Interviewer: The target is a bacterial YlbF family regulator, possibly just one domain of it: METTIEETAVMQKTRELCQAILDQPNMQSVQRRVKTFMGDEKARGQYDDVVSKGQALQQKQQMSVPLSGEEIADFEQHREALLQNPVAREFMDAQEEMHSVQHTIQQYVTKTLELGRLPTEEDLNGGCCGGHSSCGCGH

The starting nanobody, numbered sequentially along its chain, is: EVQLVESGGGLVQAGESLRLSCAASGSSFSFLGVGWYRQPPGKQREGVAAILGQFTLPYAESVKGRFAISKANAKNTVYLQMNSLRPEDTAVYYCKVDVRYGDYWGQGTQVTVSS

Predicted starting complex, target first:
């Protein structure tokens, strides 16, 4: 082994990127909202219940098992109750913020590897076509 | 404060496809929850498809495999792709979105599928 991971330019830049993510002005708020949720038994219970019910129903659909209207209505009722809980709403908003950052970074990396060059703004905004003009992504 | 504008409805023949869009006016939003609902003539509104955060929820059995829900937070827009449409899909379609500070309903868009 001729170099360690810590010695590669890619790894050093990756650590710099992660530090920049942590340094964003909103990151302390994100971490606080997650911590508040993790300490709220009601919000955690509601969230876990809805996710568990949804996953079970989704698994049935993947296996072509029919879902009753009763199952769907029960799930929707619990989902609505979850969304009325402000601690849960704040947690889910924090999750969306974190996922948005990850998605953008992943898109850059994926396009770079796909194109063999740095992507342009059009490459990222187009999404459907390699490298050049915009592409109608509504298809 | 925030309005939803639904589009993409209309009259189509059975077997055709439509894509409904639900665009939120204003600044970019993170959609915490998204639902598409429909009200067939003379019937109660029923849920069709939903997203909770990053988790796509079960579709109504009657539309499974034919409809697909998605969201584009950067565009403040939610979509319902409807393929292989049938006359029984005829209804007014409504979007509902949940954001950090509240939830909002669209005013509805008519979809009519003729045989």
């Amino acid at each position: 082994m001729e170099t360690t991971i810590e010695e590669t330019a890619v790894m050093q830049k990756t650590r710099e990127l992660c530090q920049a993510i942590l340094d964003q002005p909103n990151m302390q708020s994100v971490q606080r909202r997650v911590k508040t949720f993790m300490g709220d038994e009601k919000a955690r219970g509601q969230y876990d219940d809805v996710v568990s019910k949804g996953q079970a129903l989704q698994q049935k659909q993947q296996m072509s098992v029919p879902l009753s209207g009763e199952e769907i209505a029960d799930f929707e009722q619990h989902r609505e109750a979850l969304l009325q809980n402000p601690v849960a709403r704040e947690f889910m908003d924090a999750q969306e913020e974190m996922h948005s950052v990850q998605h953008t970074i992943q898109q850059y990396v994926t396009k770079t590897l796909e194109l063999g060059r740095l992507p342009t703004e059009e490459d990222l905004n187009g999404g459907c076509c390699g490298g050049h003009s915009s592409c109608g992504c509504g298809h | 404060e925030v309005q939803l504008v639904e589009s993409g409805g209309g009259l189509v023949q059975a077997g055709e496809s439509l894509r409904l869009s639900c665009a939120a006016s204003g600044s970019s939003f993170s959609f915490l929850g998204v639902g598409w609902y429909r009200q067939p003539p003379g019937k109660q509104r029923e849920g069709v498809a939903a997203i909770l955060g990053q988790f796509t929820l079960p579709y109504a059995e009657s539309v499974k495999g034919r409809f697909a829900i998605s969201k584009a937070n950067a565009k403040n827009t939610v979509y319902l792709q409807m393929n292989s449409l049938r006359p029984e899909d005829t209804a007014v379609y409504y979007c509902k979105v949940d954001v950090r500070y509240g939830d909002y309903w669209g005013q509805g868009t008519q979809v009519t599928v003729s045989s």

Designer: All structures and effects on binding here are computed predictions, not measurements.

Interviewer: The first step is L52F, in the nanobody's CDR2. The leucine rests against target V50, L83 and M92. What happens?

Designer: The modelled interface improves, so F52 stays. The ring keeps target V50 and M92 and reaches F75, R79 and L82. It probably fills this largely hydrophobic patch between helices more completely, which seems to outweigh the hydrogen bonds lost by binder Q54 and T56.

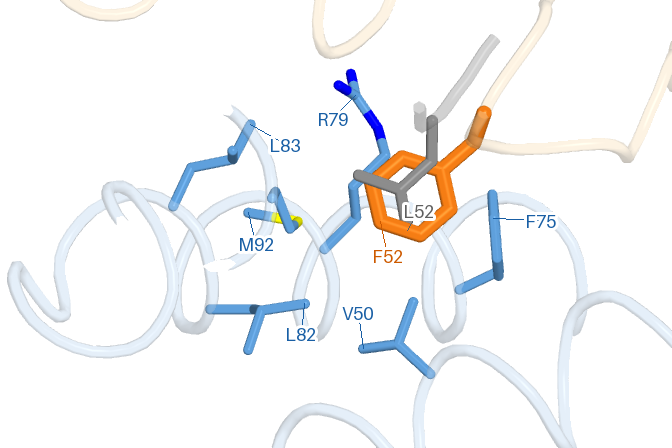
L52F beside target V50, F75, L82 and M92, with the old side chain gray, the new one orange and the target's residues blue. Here and below, any dashes link polar atoms that lie close in one sampled model; only those that persist from model to model count as bonds in the text.

Interviewer: Next is L57A, also in CDR2. The binder's L57 touches the target's L57, Q58 and F75.

Designer: Predicted affinity falls, and the leucine is kept. Of those partners, alanine reaches only F75. A methyl group is probably too short to cover this surface.

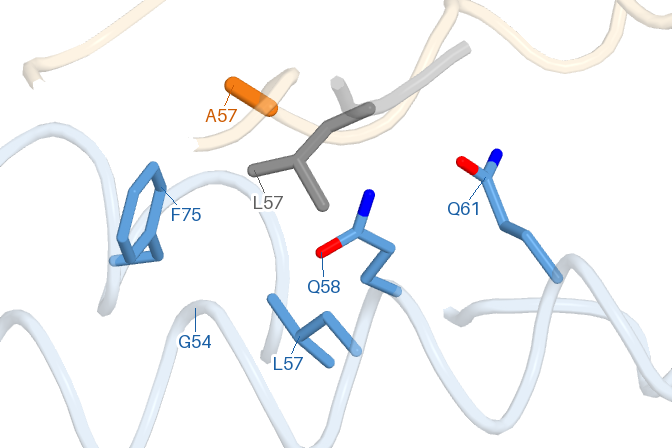
Binder L57A with target L57, Q58 and F75.

Interviewer: What about R100L in CDR3? The arginine forms salt bridges with target E90 and D93, while lying near the positively charged R33.

Designer: The modelled interface deteriorates sharply, with no reliable placement for the nanobody. Leucine cannot pair with acids, and those pairings likely matter more than any repulsion from R33.

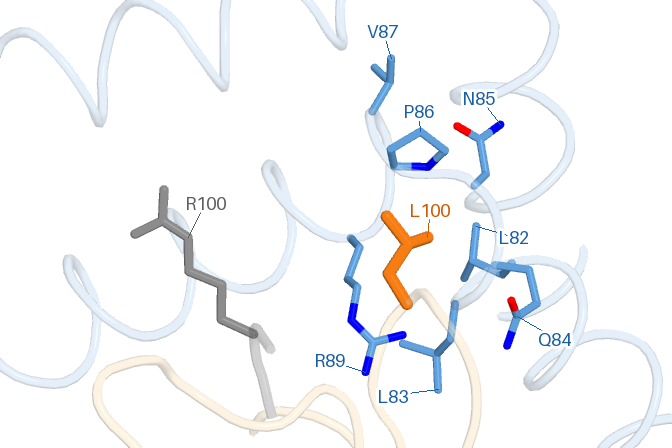
R100L laid onto the earlier design's pose, near target L83, P86 and R89.

Interviewer: In CDR1, the change is L32F. The leucine sits against target L83, M92 and D93.

Designer: Predicted affinity is about the same, so L32 remains. Phenylalanine keeps those partners and adds target R89, but the nanobody shifts and its CDR2 contacts rearrange. The extra bulk seems to be accommodated without net benefit.

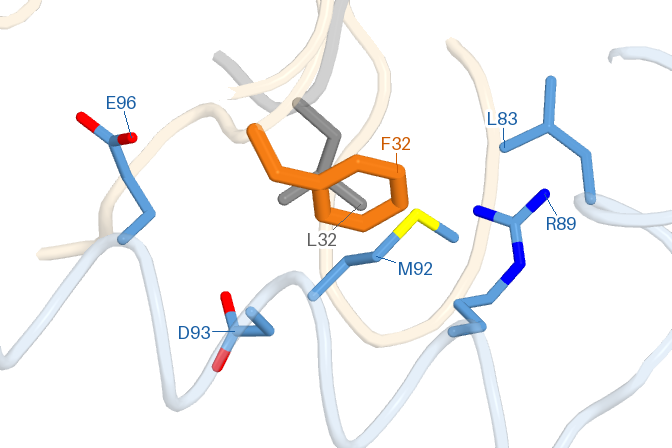
L32F among target L83, R89, M92 and D93.

Interviewer: Then V99M, in CDR3, where the valine's backbone hydrogen-bonds to target R89.

Designer: The modelled interface holds steady, and the change is not adopted. Methionine makes the same backbone bond, so the side chain probably has little part in the contact.

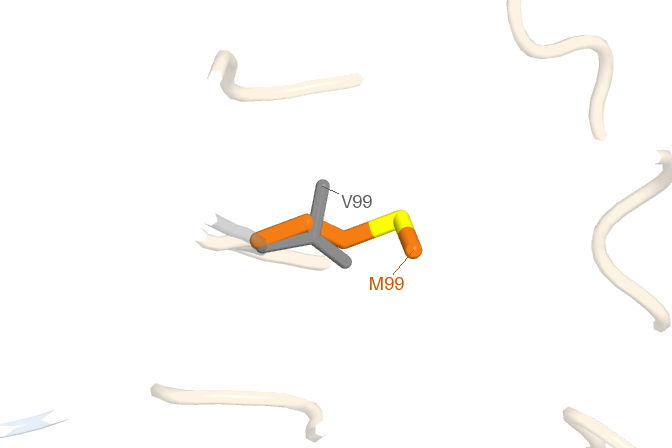
V99M, with no target residue near enough to be drawn.

Interviewer: Back at the binder leucine lying on target L83, M92 and D93, what does L32G do?

Designer: It brings a steep fall in predicted affinity, and no dependable binding pose emerges. Glycine removes the packing surface and may loosen the loop. Since phenylalanine is tolerated, this position seems to need a substantial hydrophobic side chain.

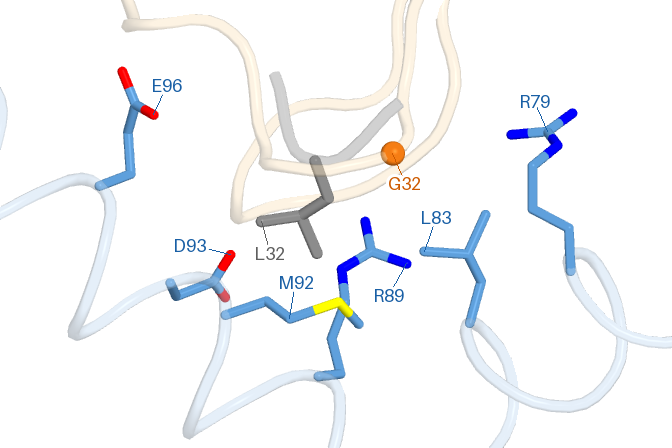
L32G with target L83, R89, M92 and D93.

Interviewer: R100W replaces the binder arginine that pairs with target E90 and D93. How does it fare?

Designer: Predicted affinity falls heavily, and the nanobody's position again becomes uncertain. Neither leucine nor tryptophan substitutes for arginine, which suggests that positive charge matters here more than size.

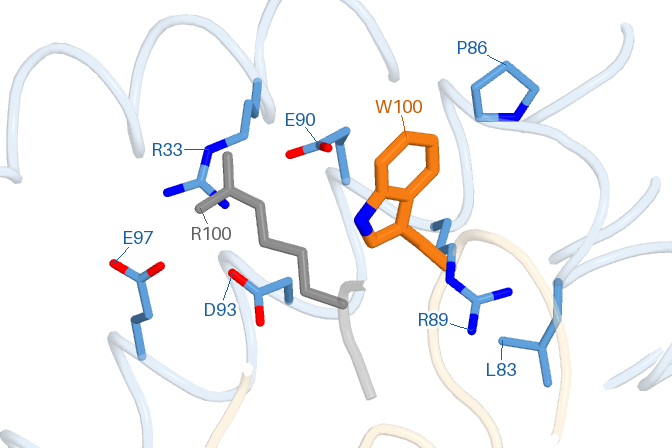
R100W laid onto the earlier design's pose, near target R33, E90 and D93.

Interviewer: Now F55N in CDR2. The ring lies along target V51, G54 and Q55.

Designer: The modelled interface deteriorates, so F55 stays. Asparagine touches Q58 instead, and binder Q54 gains a hydrogen bond to target H99. Glycine leaves a flat spot on the target's helix, which a broad ring probably covers better than a small amide.

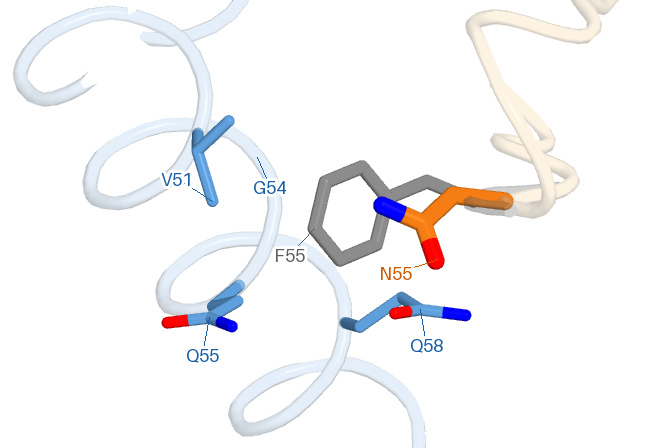
F55N beside target V51, G54, Q55 and Q58.

Interviewer: And D98G in CDR3? The aspartate has a salt bridge to target R79 and touches L83.

Designer: A large fall in predicted affinity follows, without a trustworthy pose. Glycine offers neither charge nor packing, and its flexibility may also unsettle the loop.

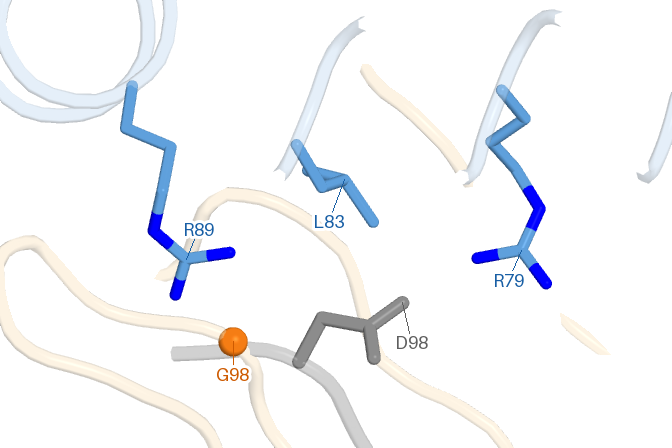
D98G with target R79, L83 and R89.

Interviewer: The next change is Y59I, in CDR2. The tyrosine contacts target I72 and E76, hydrogen-bonding to the latter.

Designer: Predicted affinity falls, and Y59 is retained. Isoleucine still touches I72 but has no hydroxyl to offer E76. Binder K64 also loses its bond to the backbone of target Q61. Tyrosine's mix of ring and polar tip seems to suit this spot better.

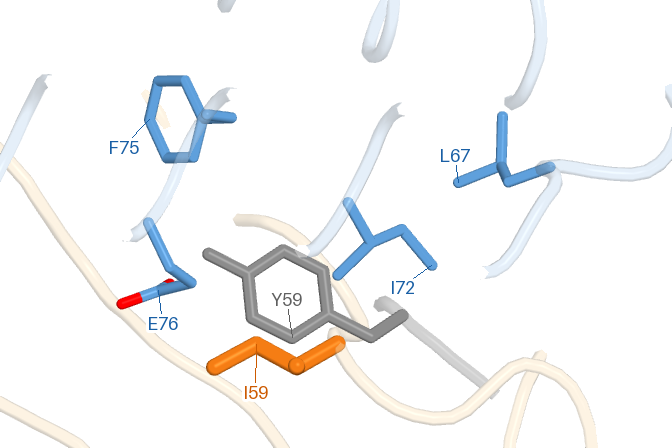
Y59I with target L67, I72, F75 and E76.

Interviewer: What about F31V in CDR1? The phenylalanine only grazes target E96.

Designer: The modelled interface deteriorates greatly. Valine grazes E96 too, so direct contacts don't explain it. Elsewhere, binder F52 loses target F75, and binder K64 its bond to target Q61. The ring may support the loop's shape from within the nanobody.

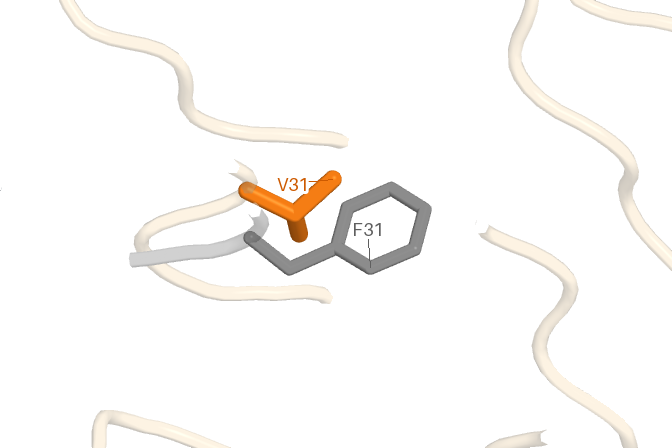
F31V, with no target residue within drawing range.

Interviewer: D98E returns to the binder aspartate that meets target R79 and L83.

Designer: Predicted affinity rises, and E98 joins F52 in the best design so far. Glutamate keeps the salt bridge and the L83 contact. Its extra length may give better geometry, though the contacts alone don't show why. The distant contacts lost with F31V are lost here too, so they are unlikely to explain that result.

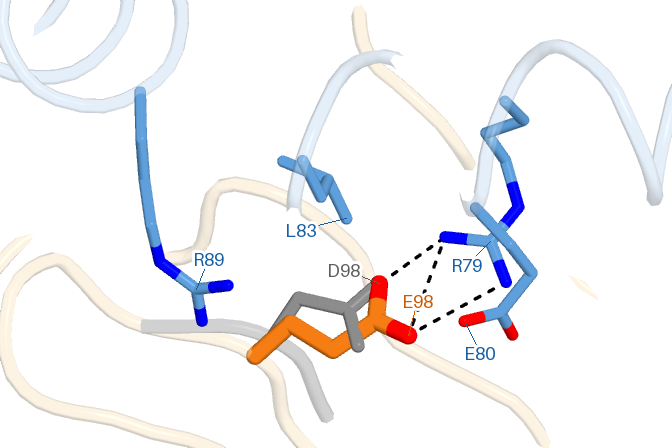
D98E with target R79, E80, L83 and R89.

Interviewer: This step combines S30H/F52D/F55T. Binder S30 touches target E96, F52 sits among target V50, R79, L82, L83 and M92, and F55 lies on target V51, G54 and Q55.

Designer: The modelled interface deteriorates severely, with no convincing pose, and all are discarded. Burying aspartate among hydrophobic residues is a plausible cause, as is losing the ring at binder position 55, but this step cannot separate the changes.

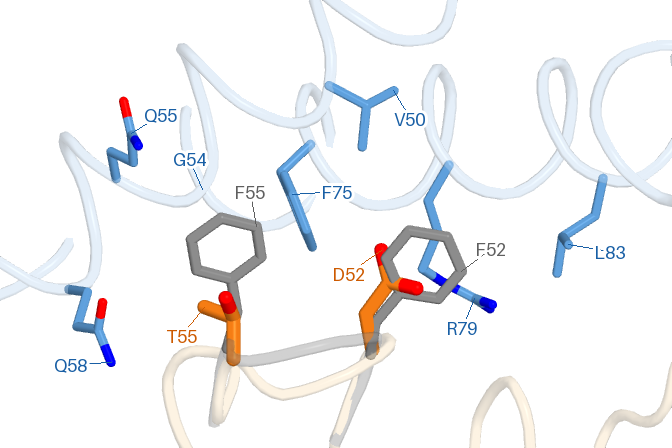
F52D and F55T laid onto the earlier design's pose, near target V50, G54, F75 and L83.

Interviewer: And S30R alone, at that CDR1 serine touching target E96?

Designer: The modelled interface improves, and R30 is carried forward. Arginine forms salt bridges with target D93 and E97 while lying against E96. Its length and positive charge likely let it use an acidic helix face that serine only touches.

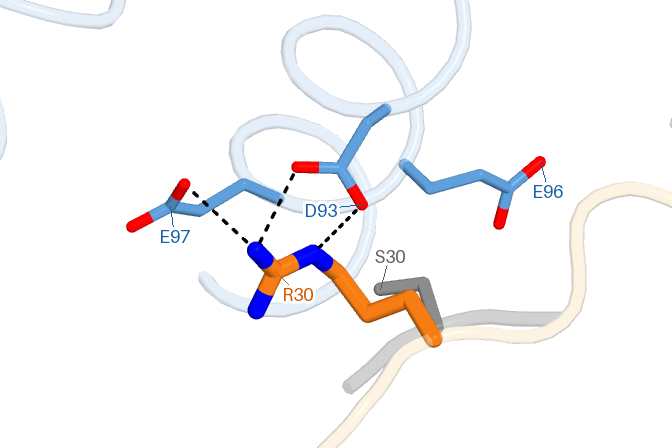
S30R facing target D93, E96 and E97.

Interviewer: Next comes D103M in CDR3. The aspartate now forms a salt bridge with target R89.

Designer: Predicted affinity falls, so D103 stays. Methionine merely brushes target Q84, and the backbone bonds from binder V99 and G102 to R89 disappear too. The acid may hold that arginine where the loop can engage it.

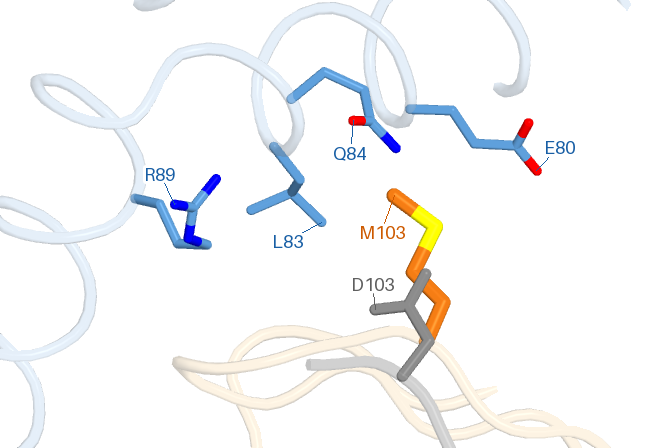
D103M near target E80, L83, Q84 and R89.

Interviewer: What does R30P do? The binder arginine pairs with target D93 and E97 and rests on E96.

Designer: The modelled interface deteriorates, and R30 remains. Proline touches only E96, much as serine does. That supports the idea that the salt bridges supply arginine's advantage.

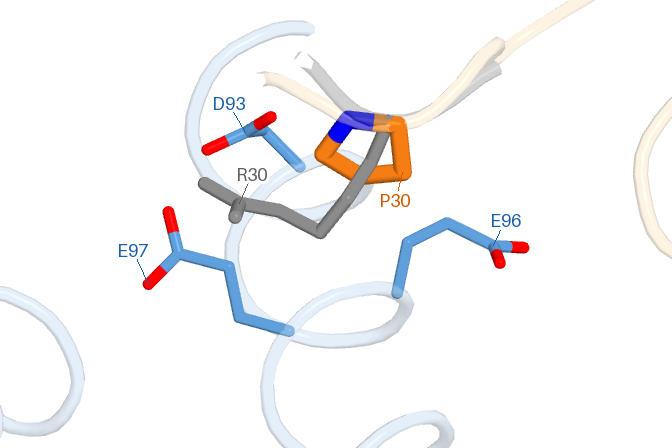
R30P with target D93, E96 and E97.

Interviewer: Then G53L in CDR2, where the glycine scarcely contacts target E96.

Designer: Predicted affinity is essentially unchanged, so the best design so far keeps its glycine. Leucine does nestle against target Y47 and M92. The contacts don't reveal why that brings no gain, though giving up glycine's backbone freedom might offset it.

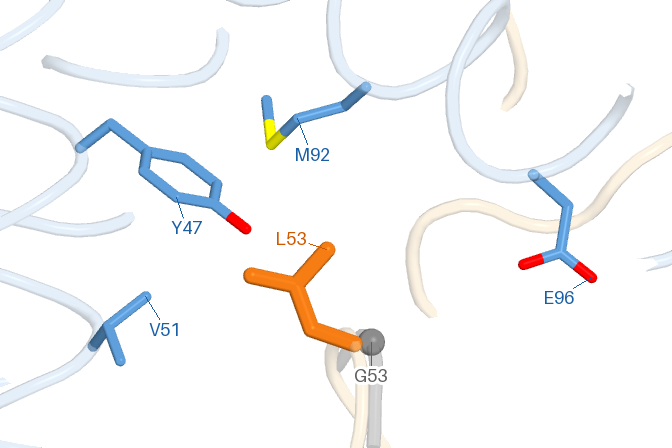
G53L with target Y47, V51, M92 and E96.

Interviewer: What about G53L/T56I/P58L, all in CDR2? Binder G53 grazes target E96, T56 grazes target Q58 and Q61, and P58 rests on target L57 and L67.

Designer: Together they make predicted affinity rise, and all are kept. Binder L53 again meets target Y47 and M92, I56 covers target G54, and L58 lies against target L57, Q58 and F75. Binder Q54 also hydrogen-bonds to target E96. Broader hydrophobic coverage is the likely reason. G53L is neutral alone, so the gain appears to need one or both of the other changes, possibly acting with it.

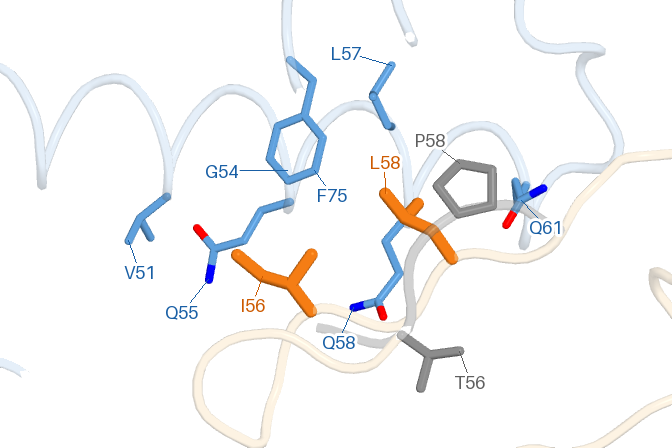
T56I and P58L near target G54, L57, Q58 and F75.

Interviewer: Which design is best overall?

Designer: That one, carrying S30R/L52F/G53L/T56I/P58L/D98E. Its predicted affinity is far above the starting nanobody's, and its interface is modelled with confidence.

Its sequence is: EVQLVESGGGLVQAGESLRLSCAASGSSFRFLGVGWYRQPPGKQREGVAAIFLQFILLYAESVKGRFAISKANAKNTVYLQMNSLRPEDTAVYYCKVEVRYGDYWGQGTQVTVSS

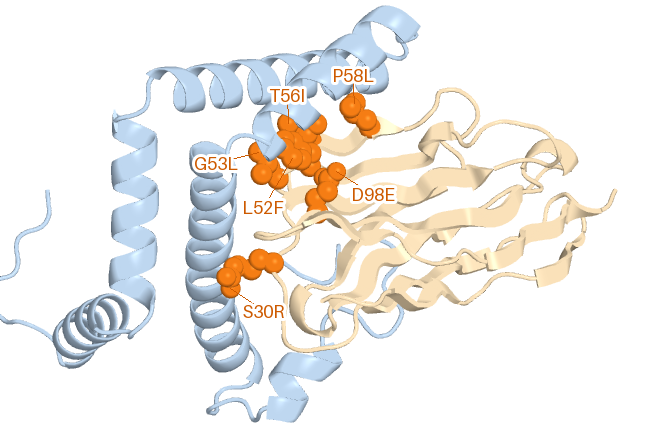
The whole final complex, with the target pale blue, the binder pale orange and the side chains that differ from the start as orange spheres.

Interviewer: So what does this target want from a binder?

Designer: The predictions favor hydrophobic packing flanked by matched charges. On the binder, they favor phenylalanine at 52 against target V50, L82 and L83, leucine or phenylalanine at 32 against target M92, and a ring at 55 along the helix bearing target V51. Binder L57 and Y59 are worth keeping, and L53, I56 and L58 are supported as a group.

For charge, they favor binder arginines at 30 and 100, facing target E90, D93 and E97. Binder acids suit the target's arginines, with glutamate at 98 for R79 and aspartate at 103 for R89.

They disfavor replacing those charges with neutral residues, shrinking the packing side chains, or trading binder F31 for valine despite its slight contact. Extra bulk alone at binder 32, 53 or 99 brings no predicted gain.